The target is pyrrolidone-carboxylate peptidase from Coprothermobacter proteolyticus.

Target sequence: MSRILLTGFEPFGGEKVNPSELAVKQLEGKTIAGLEVVAGVLPVVTVKCIDEAVKLIEKYEPVAVLNVGQAGGRVELSIEKVAINVKDYRIPDNEGNQIRYAPVVEGGPDAYFATIPVEKIADSLVEKVIPASVSYTAGTYCCNEVFYGVSHYLRNNKPGVLNGFIHIPFILEQAAGAKPPRASMPLEVIVKGLEIAVEVVAEGLEK

Starting binder sequence: GIEDLINEIKELQEKVIGDTNSKLFKEFLKELKKEGLDEETIEFARKVAKELYDEAAQEGTLEEKKEAAKKGYRILLIKMRAYKKEVAAR

Predicted structure:
């Protein structure tokens, strides 16, 4: 059975949870549209986040990778279009590194575009009444770094494997009682959204 | 076309920053104009610009907004040039 790898991230930035970790763990082991979901949780640490994602890809040999990360302040699922060859960390990572404007891969191309069907995923989510849109900025922190780094690895080593990134909002646990108030989405809605994303990816693979 | 994109970016800059005459902003527009963009790449660049200024507008102080916008000029050029190559490779 073909596998899809979902990645999430460990908590960071003072948060006690990361909804991407929680969401991918709920989907781990399920079969969705003929794909077995395998999952892993990435460190929020420059370079190590990519190394761990690559280890998971080598372990599971997936036909597609769907990386998931938290983006505070967003009100919907953001289906990311483009990763750029830039690290520029606004805050330290979980080991205290704060890289200022440097390439993710020295000498690599300026950008990689998602190879998952970004527009179809966003459209399918909206059709099922899950707030979502295509996003053109994945930031310049660990999320973009993983998106770029996994894209680079796959392009050079496994070019048939699809890759993409979905940013998700805070969950209710992170928002309840927050000052100032935070935008959030229930975890179960995020999980359903990721299920739909996997279904759309599976449809694209049948081509 | 390109003139519409330039005008839209000037409007975003004025709304969020209140100054369209800085050296860095003028250099950014000059770089954008000389790329010889097709309409598909112009539309892509328009979407990137809107998101970058929306993010800059969320900063608290004018100085923070200016810093976010300055970073955005470089990022927009990076993304736009990469997209142009992607379209050309079809």
């Amino acid at each position: 059975m073909s596998r899809i790898l979902l990645t999430g991230f460990e908590p960071f930035g003072g948060e006690k949870v990361n909804p991407s970790e929680l969401a991918v763990k709920q989907l781990e082991g399920k079969t969705i549209a003929g794909l077995e979901v395998v999952a892993g949780v990435l460190p929020v640490v420059t370079v190590k986040c990519i190394d761990e994602a690559v280890k998971l890809i080598e372990k599971y040999e997936p036909v597609a990778v769907l990386n998931v990360g938290q983006a505070g302040g967003r009100v919907e699922l953001s289906i990311e279009k483009v990763a750029i060859n830039v690290k520029d960390y606004r805050i330290p990572d979980n080991e205290g590194n704060q890289i200022r404007y440097a390439p993710v891969v020295e000498g690599g191309p300026d950008a990689y575009f998602a190879t998952i069907p970004v527009e179809k995923i966003a459209d399918s989510l909206v059709e099922k009444v899950i707030p979502a849109s295509v996003s053109y900025t994945a930031g310049t922190y660990c999320c973009n770094e993983v998106f770029y780094g996994v894209s680079h690895y796959l392009r050079n080593n496994k070019p048939g494997v699809l890759n993409g990134f979905i940013h998700i909002p805070f969950i209710l646990e992170q928002a309840a009682g927050a000052k100032p108030p935070r935008a959030s989405m229930p975890l179960e809605v995020i999980v359903k959204g990721l299920e739909i994303a996997v279904e759309v990816v599976a449809e694209g693979l049948e081509k | 076309g390109i003139e519409d994109l330039i005008n839209e970016i000037k409007e975003l800059q004025e709304k969020v920053i209140g100054d369209t005459n800085s050296k860095l902003f003028k250099e950014f527009l000059k770089e954008l104009k000389k790329e010889g963009l097709d309409e598909e790449t112009i539309e892509f660049a328009r979407k990137v610009a809107k998101e970058l200024y929306d993010e800059a507008a969320q900063e608290g102080t004018l100085e923070e907004k200016k810093e976010a916008a300055k970073k955005g000029y470089r990022i927009l050029l990076i993304k736009m040039r990469a997209y142009k190559k992607e379209v050309a490779a079809r």

All complexes described here are computed models, and every binding outcome is a prediction drawn from them, not a measurement.

The first candidate carries Glu51Gln, in helix 3 of the binder, and is predicted to strengthen binding. The glutamate lies against target Ser135 and Tyr136, hydrogen bonding to the serine and to the backbone of Tyr136 and Thr137. Glutamine keeps most of this arrangement, but packs against Thr137 and bonds to its side chain instead of its backbone. Binder Glu55 also gains a salt bridge to target Arg74. A neutral amide, able both to donate and to accept hydrogen bonds, may suit this uncharged polar stretch better than a carboxylate. This candidate becomes the parent sequence.

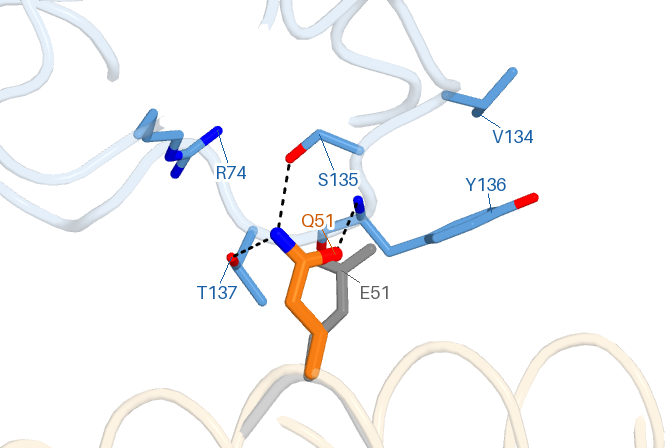
Glu51Gln beside target Arg74, Val134, Ser135, Tyr136 and Thr137, with the old side chain in gray, the new one in orange and target residues in blue. Each close-up shows one of several predicted models, with close polar atoms joined by dashes; the discussion ignores those that don't recur across predictions.

Glu86Arg, in helix 4, leaves predicted binding essentially unchanged. Either side chain rests on target Phe113, and arginine also brings its positive charge near target Lys81. Packing against the ring seems to tolerate either charge, and the parent sequence stays as it is.

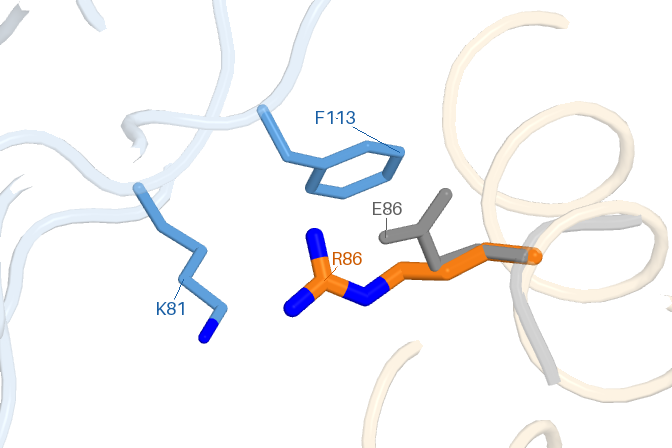
Glu86Arg with target Lys81 and Phe113.

With Lys79Phe, also in helix 4, the binder ranks far worse. Lysine lays its hydrocarbon stem on target Val82 and Ile84 and hydrogen bonds to the backbone of Tyr136. Phenylalanine retains the packing, loses the bond and presses on Tyr136 and Thr137. Meanwhile, binder Val48 and Leu52 lose contact with Tyr136 and Thr137, respectively, and the bond from binder Gln51 shifts to the Thr137 backbone. The ring is probably too bulky for this space and disturbs the seating of helix 3.

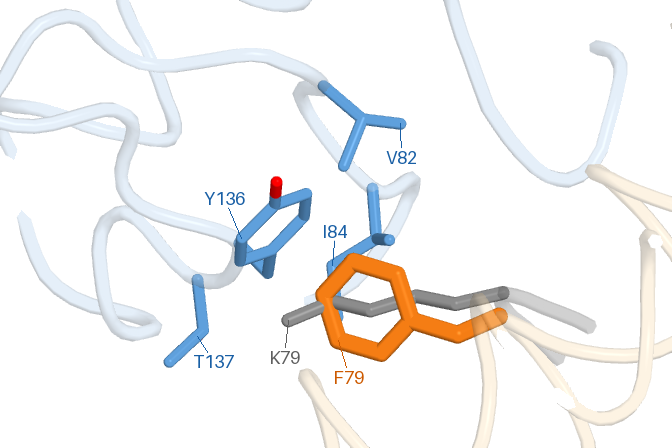
Lys79Phe among target Val82, Ile84, Tyr136 and Thr137.

The swap Ala89Lys ranks level with the parent sequence and is not kept. At this position, near the end of helix 4, neither residue makes a lasting contact with the target, so the added charge presumably has nothing to act on.

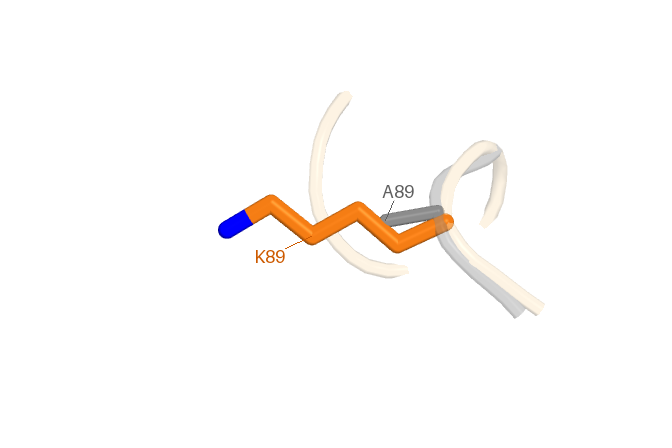
Ala89Lys, with no target residue near enough to be drawn.

Arg74His, in the binder's helix 4, has no appreciable effect on predicted binding. Arginine leans on target Tyr101, and histidine does the same while adding a hydrogen bond to it. The new bond may only repay the cost of taking polar groups out of water, and the binder retains arginine.

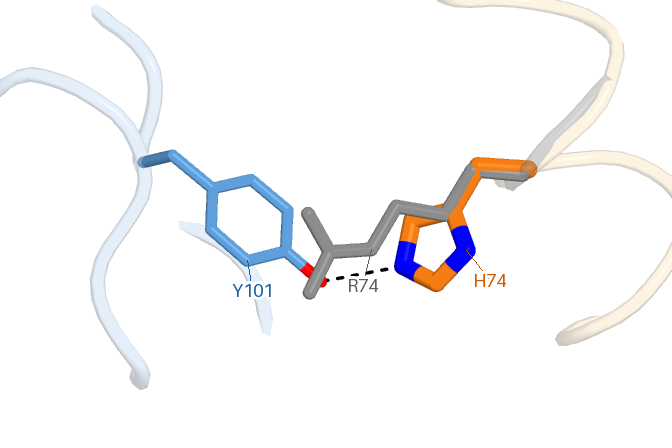
Binder Arg74His next to target Tyr101.

In helix 1, Ile6Phe gives a candidate of much the same rank. Neither isoleucine nor the larger aromatic residue engages the target consistently, which probably explains the indifference. The swap is set aside.

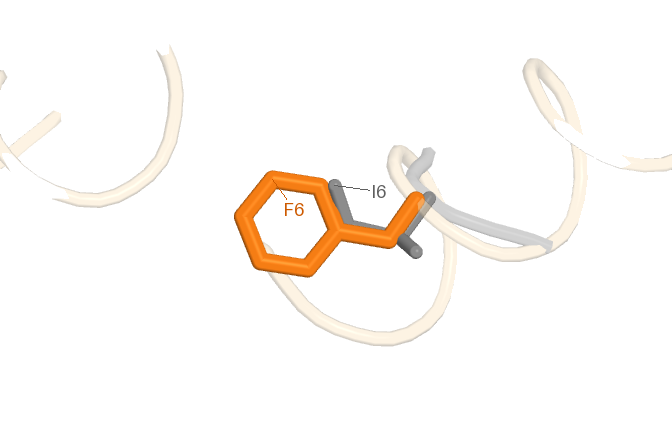
Ile6Phe, with no target residue within drawing range.

Glu59Trp, in a binder loop, is predicted neither to boost nor to diminish binding. Glutamate forms a salt bridge with target Arg90, whereas tryptophan packs against that arginine. One interaction may substitute for the other, or neither may contribute much. Glu59 remains in the parent sequence.

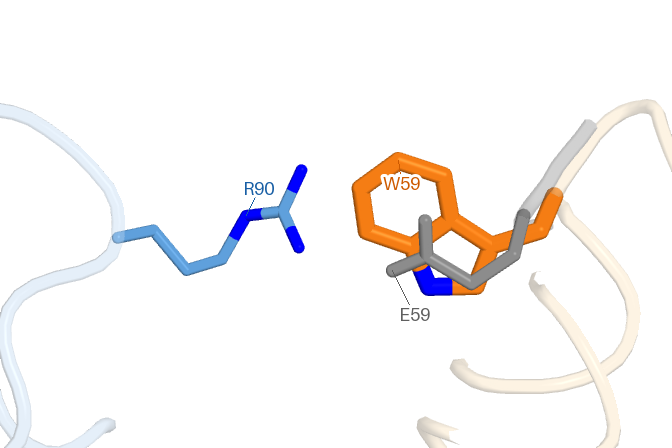
Glu59Trp alongside target Arg90.

The binder swap Arg74Trp also ranks about even with the parent sequence. Tryptophan preserves the contact with target Tyr101 and reaches Val86 as well. However, binder Lys71 stops packing against target Asp88 and Thr140, and binder Ile78 comes away from target Ile84. The gain from the larger ring appears to be offset among its neighbors, and the swap is not adopted.

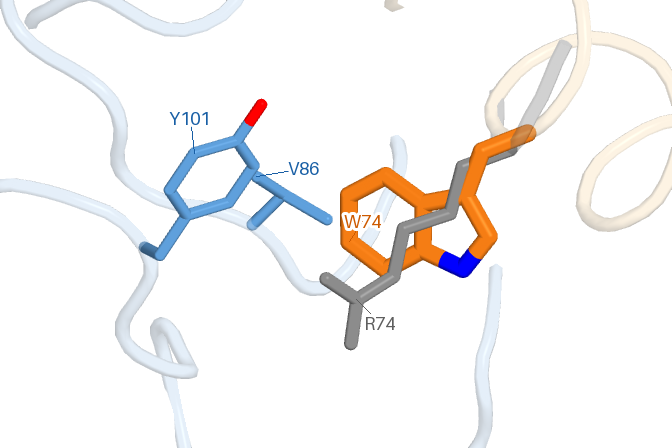
Binder Arg74Trp with target Val86 and Tyr101.

Glu55Tyr, in helix 3, is predicted to weaken binding. Glutamate provides a salt bridge to target Arg74 and a hydrogen bond to Thr137, while tyrosine gives these up and merely grazes target Arg90. Binder Leu52 also loses its packing with Thr137, and binder Gln51 its packing with Ser135, as the hydrogen bonds around Thr137 rearrange. The missing charge pair and a looser fit of helix 3 are plausible causes.

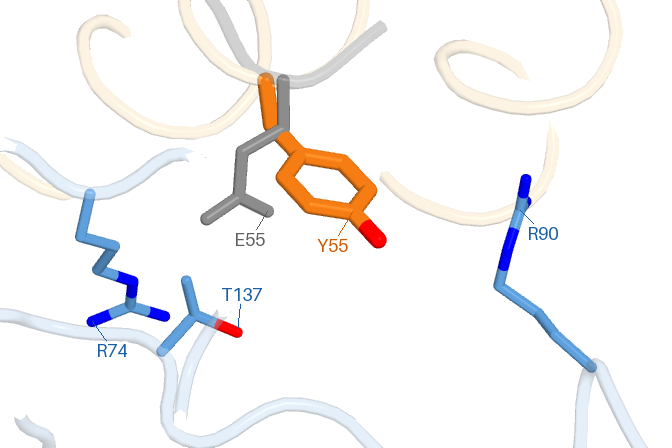
Glu55Tyr amid target Arg74, Arg90 and Thr137.

The candidate bearing Lys71Asn, in helix 4, ranks worse. Lysine lies along target Asp88 and Thr140, forming a salt bridge with the former and a hydrogen bond with the latter. Asparagine has no stable hold on the target at all. These loop residues seem to call for the reach and positive charge of lysine, although a swap that removes both cannot show which matters more.

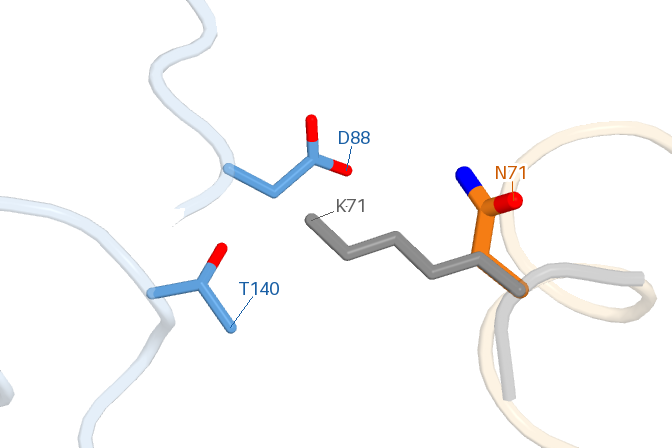
Lys71Asn opposite target Asp88 and Thr140.

Predicted binding holds steady with Glu59Gln. The salt bridge from this binder loop to target Arg90 disappears, and glutamine puts no persistent contact in its place. Taken with the tryptophan result, this suggests that the bridge is dispensable, perhaps because it is exposed to water. The parent sequence is unchanged.

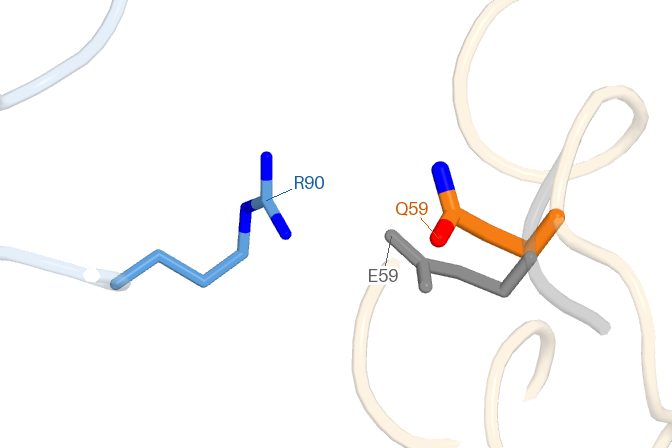
Glu59Gln and target Arg90.

Val48Tyr, in helix 3, is predicted to diminish binding sharply. Valine sits against target Tyr136, and the new tyrosine touches both Tyr136 and Thr137. Although binder Lys79 gains a hydrogen bond to Thr137, binder Gln51 and Glu55 lose theirs, and Leu52 no longer packs there. As with Lys79Phe, the likely explanation is that a large ring crowds a closely fitted region and displaces its neighbors.

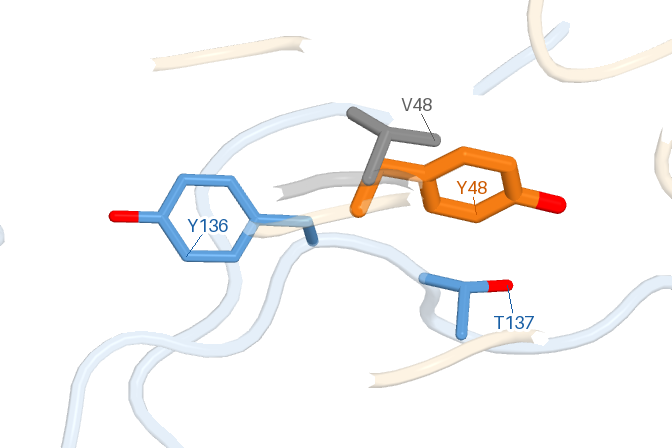
Val48Tyr against target Tyr136 and Thr137.

Lys79Ile is predicted to boost binding. Isoleucine keeps the packing on target Val82 and Ile84 but cannot make lysine's hydrogen bond to the Tyr136 backbone. Elsewhere, binder Phe44 gains contact with target Lys81, while binder Gln51 and Glu55 lose their hydrogen bonds to Thr137, so those bonds appear not to be essential. A compact aliphatic residue probably matches this nonpolar strand surface without burying a charge or imposing the bulk of phenylalanine. The swap joins Glu51Gln in the parent sequence.

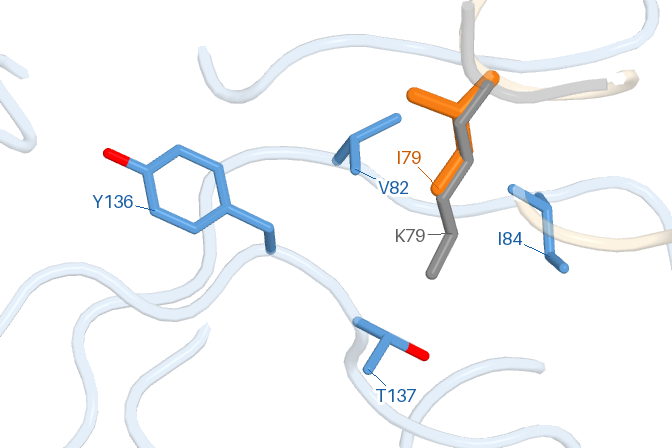
Lys79Ile among target Val82, Ile84, Tyr136 and Thr137.

Asp54Glu, in helix 3, makes no real difference to the ranking and is left out. The side chain grows longer and keeps its charge, but neither version settles against the target.

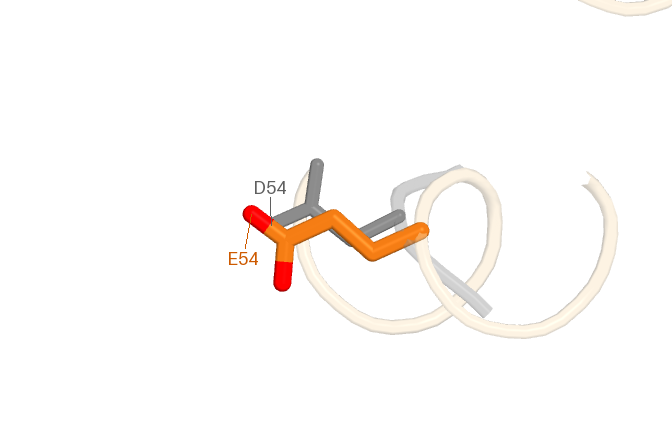
Asp54Glu, with no target residue close enough to appear.

A slightly worse rank follows from Tyr83Ile, in helix 4. Both residues contact target Phe113, but with isoleucine, binder Ala82 parts from that ring, Ile79 from target Val82, and Gln51 no longer packs on target Ser135, though it gains a bond to the Thr137 backbone. The broad tyrosine ring may help to seat the surrounding residues, and it is retained.

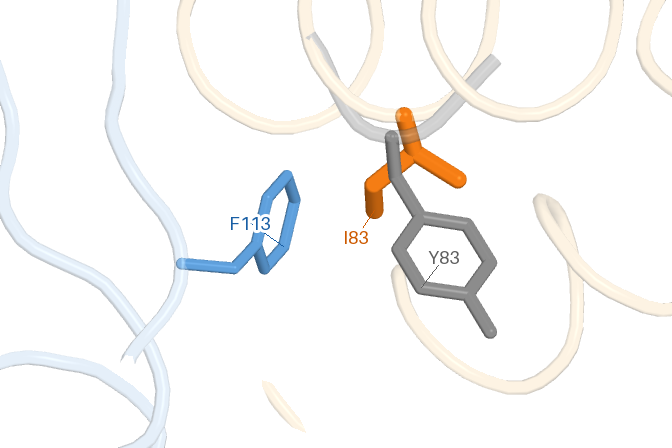
Tyr83Ile beside target Phe113.

Glu86Arg, now made in the parent sequence containing Ile79, is predicted to strengthen binding slightly and is carried forward. As before, both side chains lie on target Phe113, and arginine comes close to the like charge of target Lys81. These contacts do not explain the gain, and since the same swap is neutral in the earlier background, the preference deserves little weight.

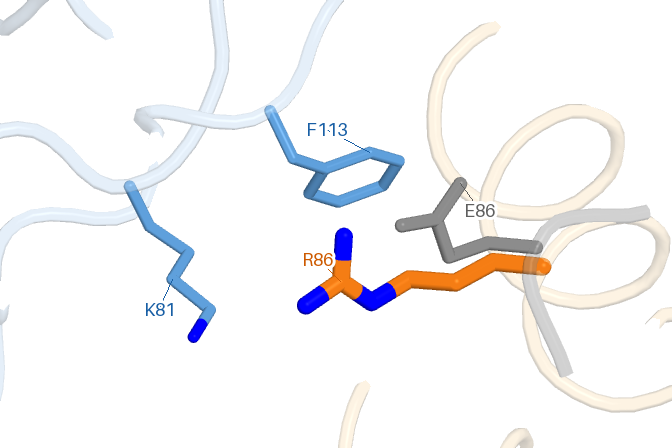
Glu86Arg in the Ile79 background, with target Lys81 and Phe113.

The best design overall combines Glu51Gln, Lys79Ile and Glu86Arg. It ranks far better than the starting binder, and its interface is predicted with confidence.

Final binder sequence: GIEDLINEIKELQEKVIGDTNSKLFKEFLKELKKEGLDEETIEFARKVAKQLYDEAAQEGTLEEKKEAAKKGYRILLIIMRAYKKRVAAR

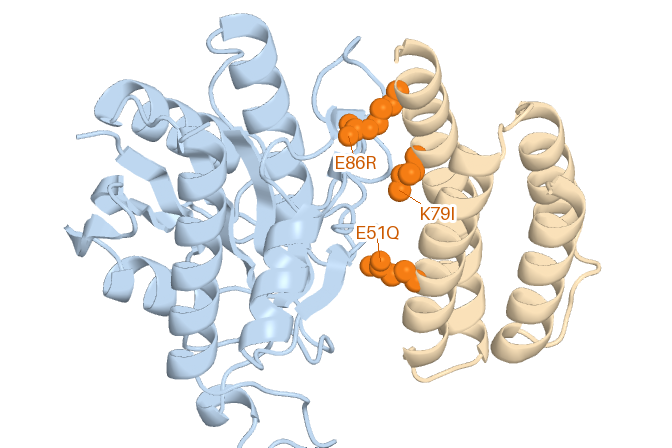
The whole final complex, with the target in pale blue, the binder in pale orange and the side chains that differ from the start as orange spheres.

Against this target, the predictions favor a binder whose helices 3 and 4 cover the nonpolar strand residues Val82, Ile84 and Phe113 and fit closely along Ser135, Tyr136 and Thr137. On helix 3, Phe44, Lys47 and a small Val48 meet target Tyr136, while Leu52 rests on Thr137. Position 51 does better with a neutral amide than with an acid, and position 55 does better with a glutamate that pairs with target Arg74 than with tyrosine. On helix 4, a long, positive Lys71 suits target Asp88 and Thr140. Binder Ile75, Ile78 and a compact aliphatic residue at 79 gather around target Ile84, and binder Ala82, Tyr83 and residue 86 cover Phe113, with mild preferences for tyrosine at 83 and, less certainly, arginine at 86.

The changes the predictions most disfavor are large aromatic rings at binder positions 48 and 79, followed by replacement of the charged residues at 55 and 71. The swaps tried at binder positions 59 and 74 alter contacts without altering rank, and those at 6, 54 and 89, which lack a steady partner on the target, offer no predicted benefit.